# Side-chain changes in a nanobody against a putative quinol monooxygenase

The target is a putative quinol monooxygenase from Pseudomonadota: MTIVSKIAFFAARRGQEERLGQSLLALVALSRAEAGSLRYEILQDASDHGLWIAVEDWRSIEAYESHMGTEYVRGFLSMVPSLCDGEPDIRTYRKRSTTDSCPALNRQD

The starting nanobody, numbered sequentially along its chain, is: QLQLVESGGGLVQAGGSMRLSCAASRNIANYEIGWHRQAPGKQRELVAKIYLIYTDYADSVKGRFTISRDNTKNTVYLQMNSLKVEDTAVYYCAAESIWSGEPYWGQGTQVTVSS

All structures here are computer models, and the effects on binding are predicted from them rather than measured.

## Trial 1: I53S

I53S is predicted to underperform the starting design, our first baseline, by a wide margin. In the binder's CDR2, I53 lies against target helix residues E65 and S66 and makes a backbone hydrogen bond to E65. With serine, the binder cannot be placed reliably. Serine still has the backbone atoms for that bond, so the likelier cost is lost side-chain packing.

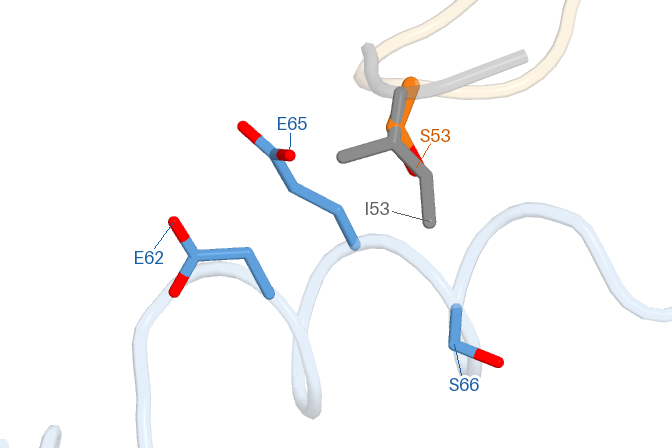
I53S beside E62, E65 and S66, with the old side chain gray, the new one orange and these target residues blue. These views use one predicted model apiece and draw its polar contacts as dashes; some don't hold up in repeat predictions, and the text doesn't count them.

## Trial 2: A29E and W99F

Together, A29E and W99F send predicted binding sharply downward. A29, in CDR1, has no persistent contact, whereas W99, in CDR3, rests on target L77, V80, E87, P88 and I90. The variant gives no dependable pose. It both adds a charge and shrinks a ring, and this trial alone cannot separate the two effects.

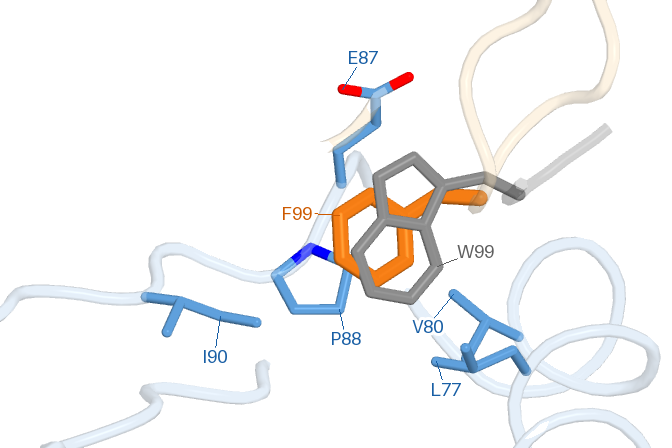
W99F with target L77, V80, E87, P88 and I90.

## Trial 3: A29E

When A29E is modeled alone, the complex is destabilized, though less severely than by the pair. Where alanine has no steady partner, glutamate forms a salt bridge with target K6, so the contacts do not explain the loss. Perhaps the bridge fails to repay the cost of stripping water from two charges. We keep A29.

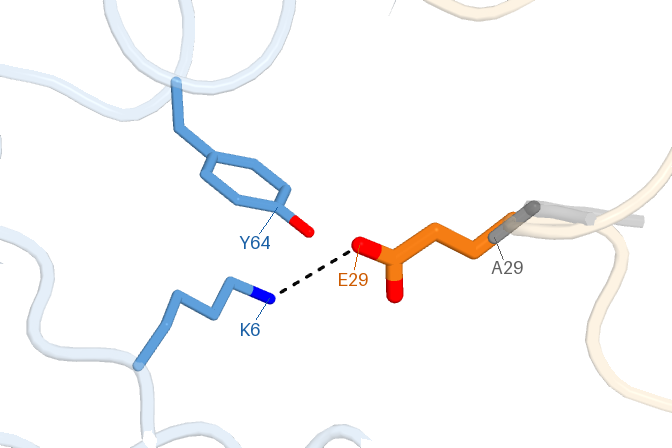
A29E with target K6 and Y64.

## Trial 4: S100E

S100E falls far short of the baseline in the prediction. This CDR3 serine only grazes target P81, yet glutamate in its place leaves the binding mode uncertain. Target E87 is nearby, and repulsion between the two carboxylates is a reasonable guess, as is crowding by the longer side chain.

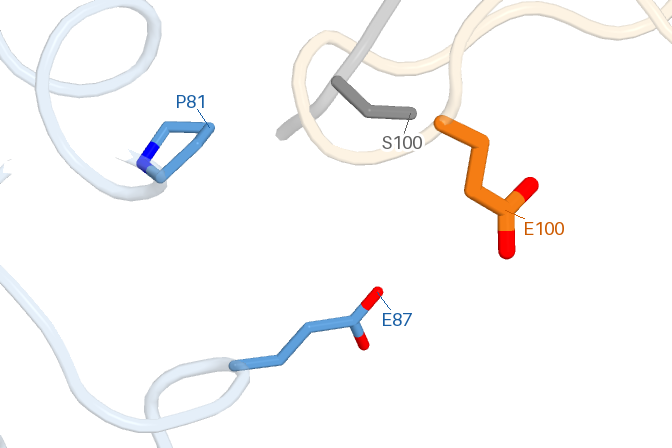
S100E, laid onto the baseline's pose, with target P81 and E87.

## Trial 5: Y54N

Predicted binding drops steeply with Y54N. The CDR2 tyrosine lies over target S66 and G69, hydrogen bonding to both the side chain and backbone of S66. The asparagine variant finds no convincing placement. A glycine leaves a flat patch on a helix that a ring can cover, and asparagine is probably too small for the job. The starting design remains the baseline.

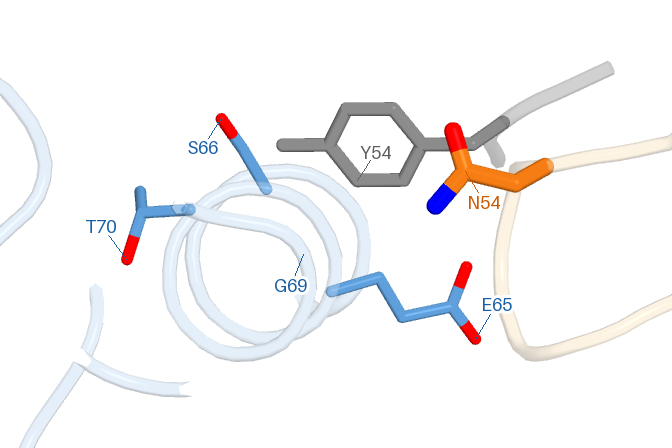
Y54N with target E65, S66, G69 and T70.

## Trial 6: L52F

Modeling L52F stabilizes the complex. Leucine and phenylalanine at this CDR2 position touch the same target residues, E65 and M68, but the ring may cover the methionine and the glutamate's aliphatic stem more fully.

Contacts also shift elsewhere. Binder S97 gains a hydrogen bond to target E87, while the salt bridges from binder E32 to target R74 and from binder framework R69 to target E65 disappear. Those bridges therefore look dispensable. L52F enters the baseline.

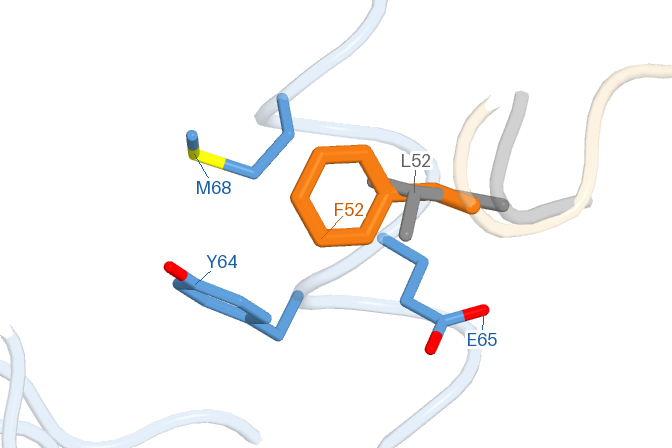
L52F with target Y64, E65 and M68.

## Trial 7: Y51V and I53N

The CDR2 pair Y51V and I53N is predicted to perform far below the new baseline. Y51 hydrogen bonds to the backbone of target M68 and leans on M68 and R74, while I53 covers target E65 and S66. No trustworthy pose emerges for the variant. Valine lacks the ring and hydroxyl, and asparagine offers less nonpolar surface than isoleucine, so either could be responsible.

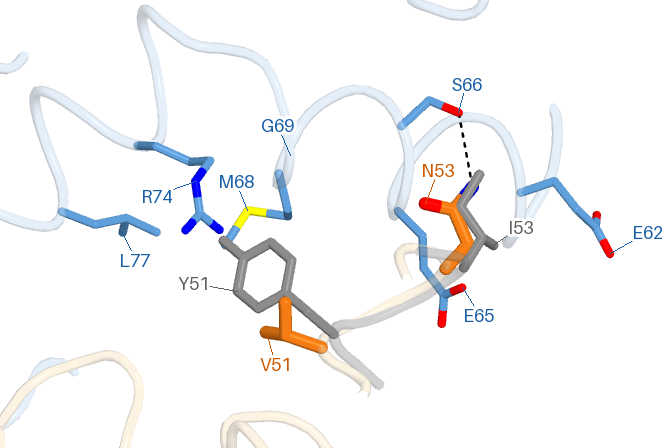
Y51V and I53N with target E62, E65, S66, M68, G69, R74 and L77.

## Trial 8: Y54N

With F52 in place, Y54N moves predicted binding strongly downward. In this baseline Y54 still covers target S66 and G69 and bonds to the S66 backbone, and asparagine again leaves the complex poorly defined. The same result in two backgrounds suggests that a small hydrogen-bonding group cannot stand in for tyrosine here.

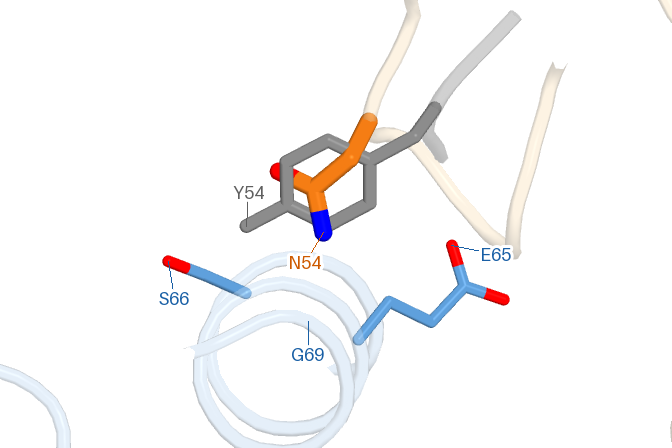
Y54N with target E65, S66 and G69.

## Trial 9: W99I

When W99I is modeled, the complex is greatly destabilized. The baseline's tryptophan reaches target F10 as well as L77, V80, E87, P88 and I90, a broad and mostly nonpolar patch. With isoleucine there is no reliable pose to inspect. Hydrophobicity alone seems insufficient, presumably because a short, branched side chain cannot span what a flat ring does.

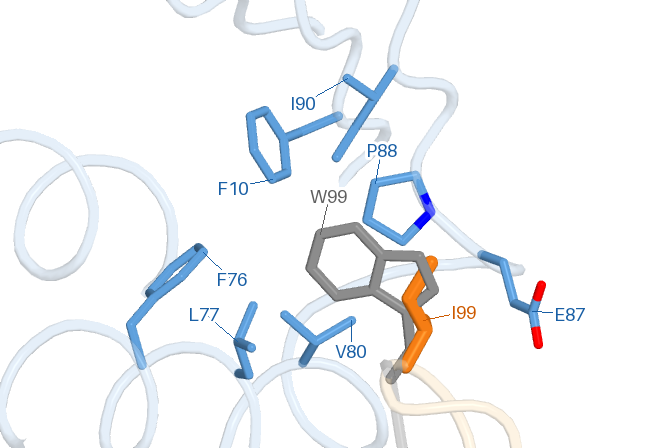
W99I, laid onto the baseline's pose, with target F10, F76, L77, V80, E87, P88 and I90.

## Trial 10: Y54K and S97R

The design carrying Y54K and S97R is computed to underperform the baseline badly. It replaces both the ring over target S66 and G69 and the CDR3 serine that bonds to target E87, and its placement becomes uncertain. Positive charges might seem suited to a surface with so many glutamates, but any attraction is apparently outweighed. We cannot assign the loss to either change from this pair.

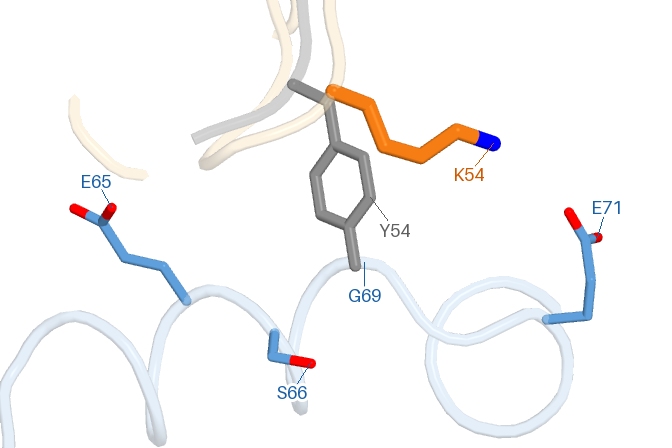
Y54K with target E65, S66, G69 and E71.

## Trial 11: F52A

F52A takes predicted binding a long way down. Cutting the side chain back to a methyl group removes the ring that sits against target E65 and M68, and the binder no longer docks convincingly. Phenylalanine does better than leucine here and alanine does poorly, which points to a need for nonpolar bulk.

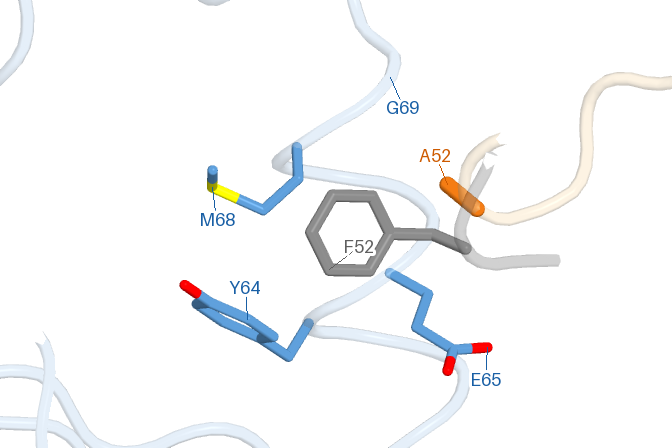
F52A with target Y64, E65, M68 and G69.

## Trial 12: W99M

The modeled complex is much less stable with W99M. Tryptophan's packing across the patch around target L77, P88 and I90 gives way to an unsettled binding mode. Methionine is longer and more adaptable than isoleucine, yet it also fails to substitute. It may lack the necessary flat surface, and ordering a flexible chain costs entropy.

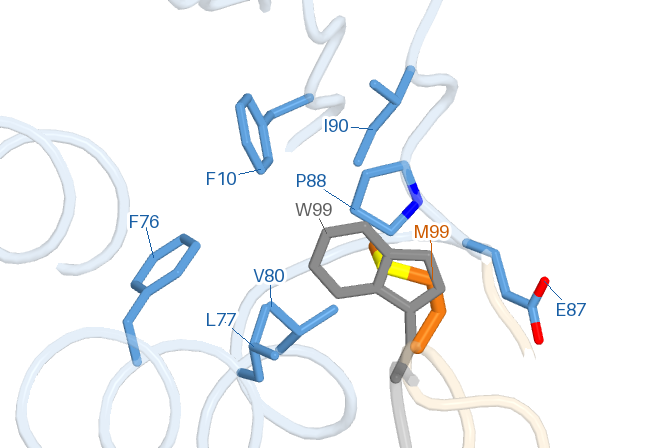
W99M, laid onto the baseline's pose, with target F10, F76, L77, V80, E87, P88 and I90.

## Trial 13: W99F

W99F is predicted to outperform the baseline. Phenylalanine lets go of target F10 but keeps L77, V80, E87, P88 and I90. Set beside isoleucine and methionine, this argues for an aromatic ring, although the contacts do not show why the smaller ring is preferred.

The same change is part of the heavy loss in trial 2, where it comes with A29E and position 52 is still leucine. Either difference could matter. F99 now joins F52 in the baseline.

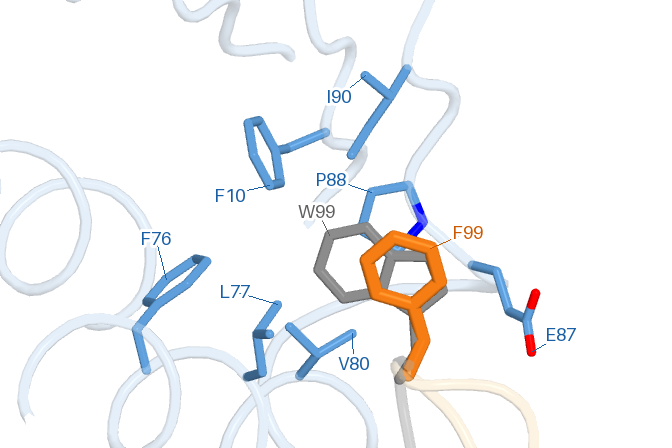
W99F with target F10, F76, L77, V80, E87, P88 and I90.

## Trial 14: S97R

On its own, S97R pushes predicted binding far downward. Serine makes a hydrogen bond to target E87, and arginine could in principle make a salt bridge there, but the variant yields no credible pose. A position so close to its partner may have no room for a long side chain, however suitable its charge.

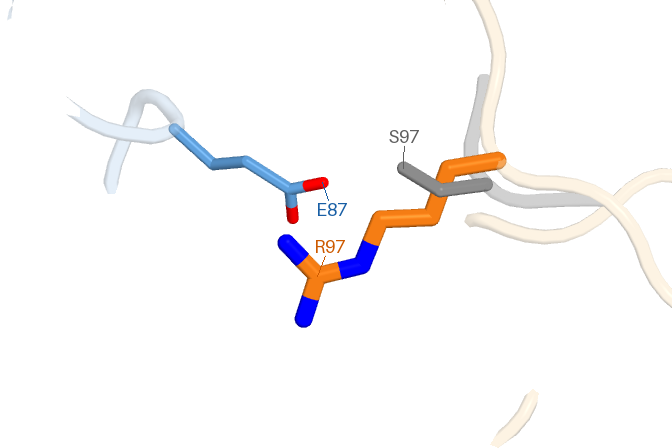
S97R, laid onto the baseline's pose, with target E87.

## Trial 15: Y51A and F99V

Modeled together, Y51A and F99V severely destabilize the complex. Y51 bonds to the target M68 backbone and contacts M68, G69 and R74, while F99 covers the patch around target L77 and I90. Without these rings, the binder has no well-defined position. The loss fits a need for aromatic surface in both CDR2 and CDR3, though neither change is tested alone.

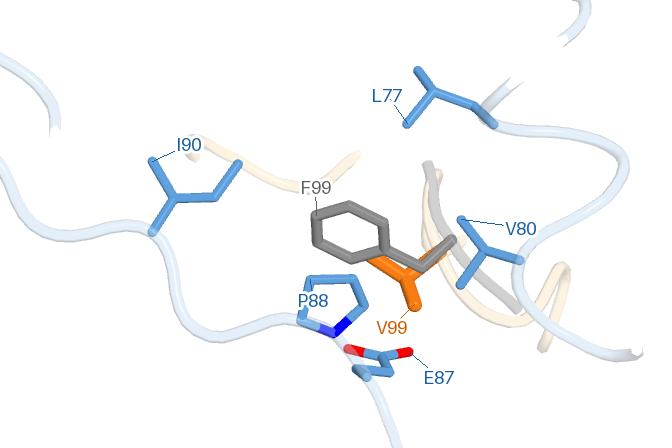
F99V, laid onto the baseline's pose, with target L77, V80, E87, P88 and I90.

## Trial 16: N30Y and I53K

N30Y with I53K outperforms the baseline in the prediction. In CDR1, N30 only brushes target I90, whereas Y30 lies against Y64 and I90 and hydrogen bonds to K6 and Y64. In CDR2, K53 retains isoleucine's packing against target E65 and S66 and the backbone bond to E65. It also reaches target E62, packing against it and forming a salt bridge, and hydrogen bonds to S66.

Meanwhile, binder Y54 loses its bond to the target S66 backbone, and binder F99 loses touch with target V80. Both new residues make plausible contributions, so the credit belongs to the pair, and both are kept.

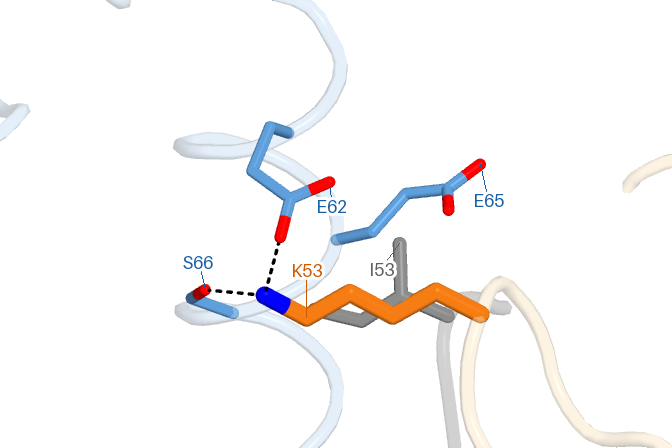
I53K with target E62, E65 and S66.

## The design with N30Y, L52F, I53K and W99F

The best design carries these four changes, has a confidently modeled interface and is predicted to bind far better than the start. Its sequence is: QLQLVESGGGLVQAGGSMRLSCAASRNIAYYEIGWHRQAPGKQRELVAKIYFKYTDYADSVKGRFTISRDNTKNTVYLQMNSLKVEDTAVYYCAAESIFSGEPYWGQGTQVTVSS

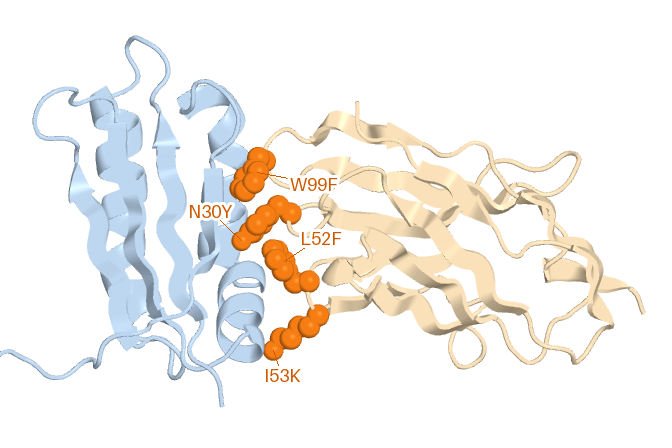
The whole final complex, with the target pale blue, the binder pale orange and the side chains that differ from the start as orange spheres.

The predictions favor a binder that lays aromatic rings on two parts of this target. Along the helix from E62 to G69, they favor a bulky phenylalanine at binder position 52 against M68 and a tyrosine at 54 over G69. Binder Y51, bonded to the target M68 backbone, also looks worth keeping, though it is only ever changed alongside another residue. On the patch formed by target L77, P88 and I90, binder position 99 does best with a ring, with phenylalanine ahead of tryptophan when F52 is present.

Around these rings, the favored polar groups seem to be those of suitable reach. Small serines at binder positions 97 and 100 both hydrogen bond to target E87 in the final model. Lysine at 53 supplies a nonpolar stem and a charge for target E62, and tyrosine at 30 reaches target K6 and Y64, although these two are supported only as a pair.

The predictions disfavor cutting back the side chains at binder positions 52, 53 and 54, putting nonaromatic residues at 99, or introducing glutamate at 29 or 100 or arginine at 97. A salt bridge alone is a poor guide on this surface, since predicted binding can fall when one is gained and rise when others are lost.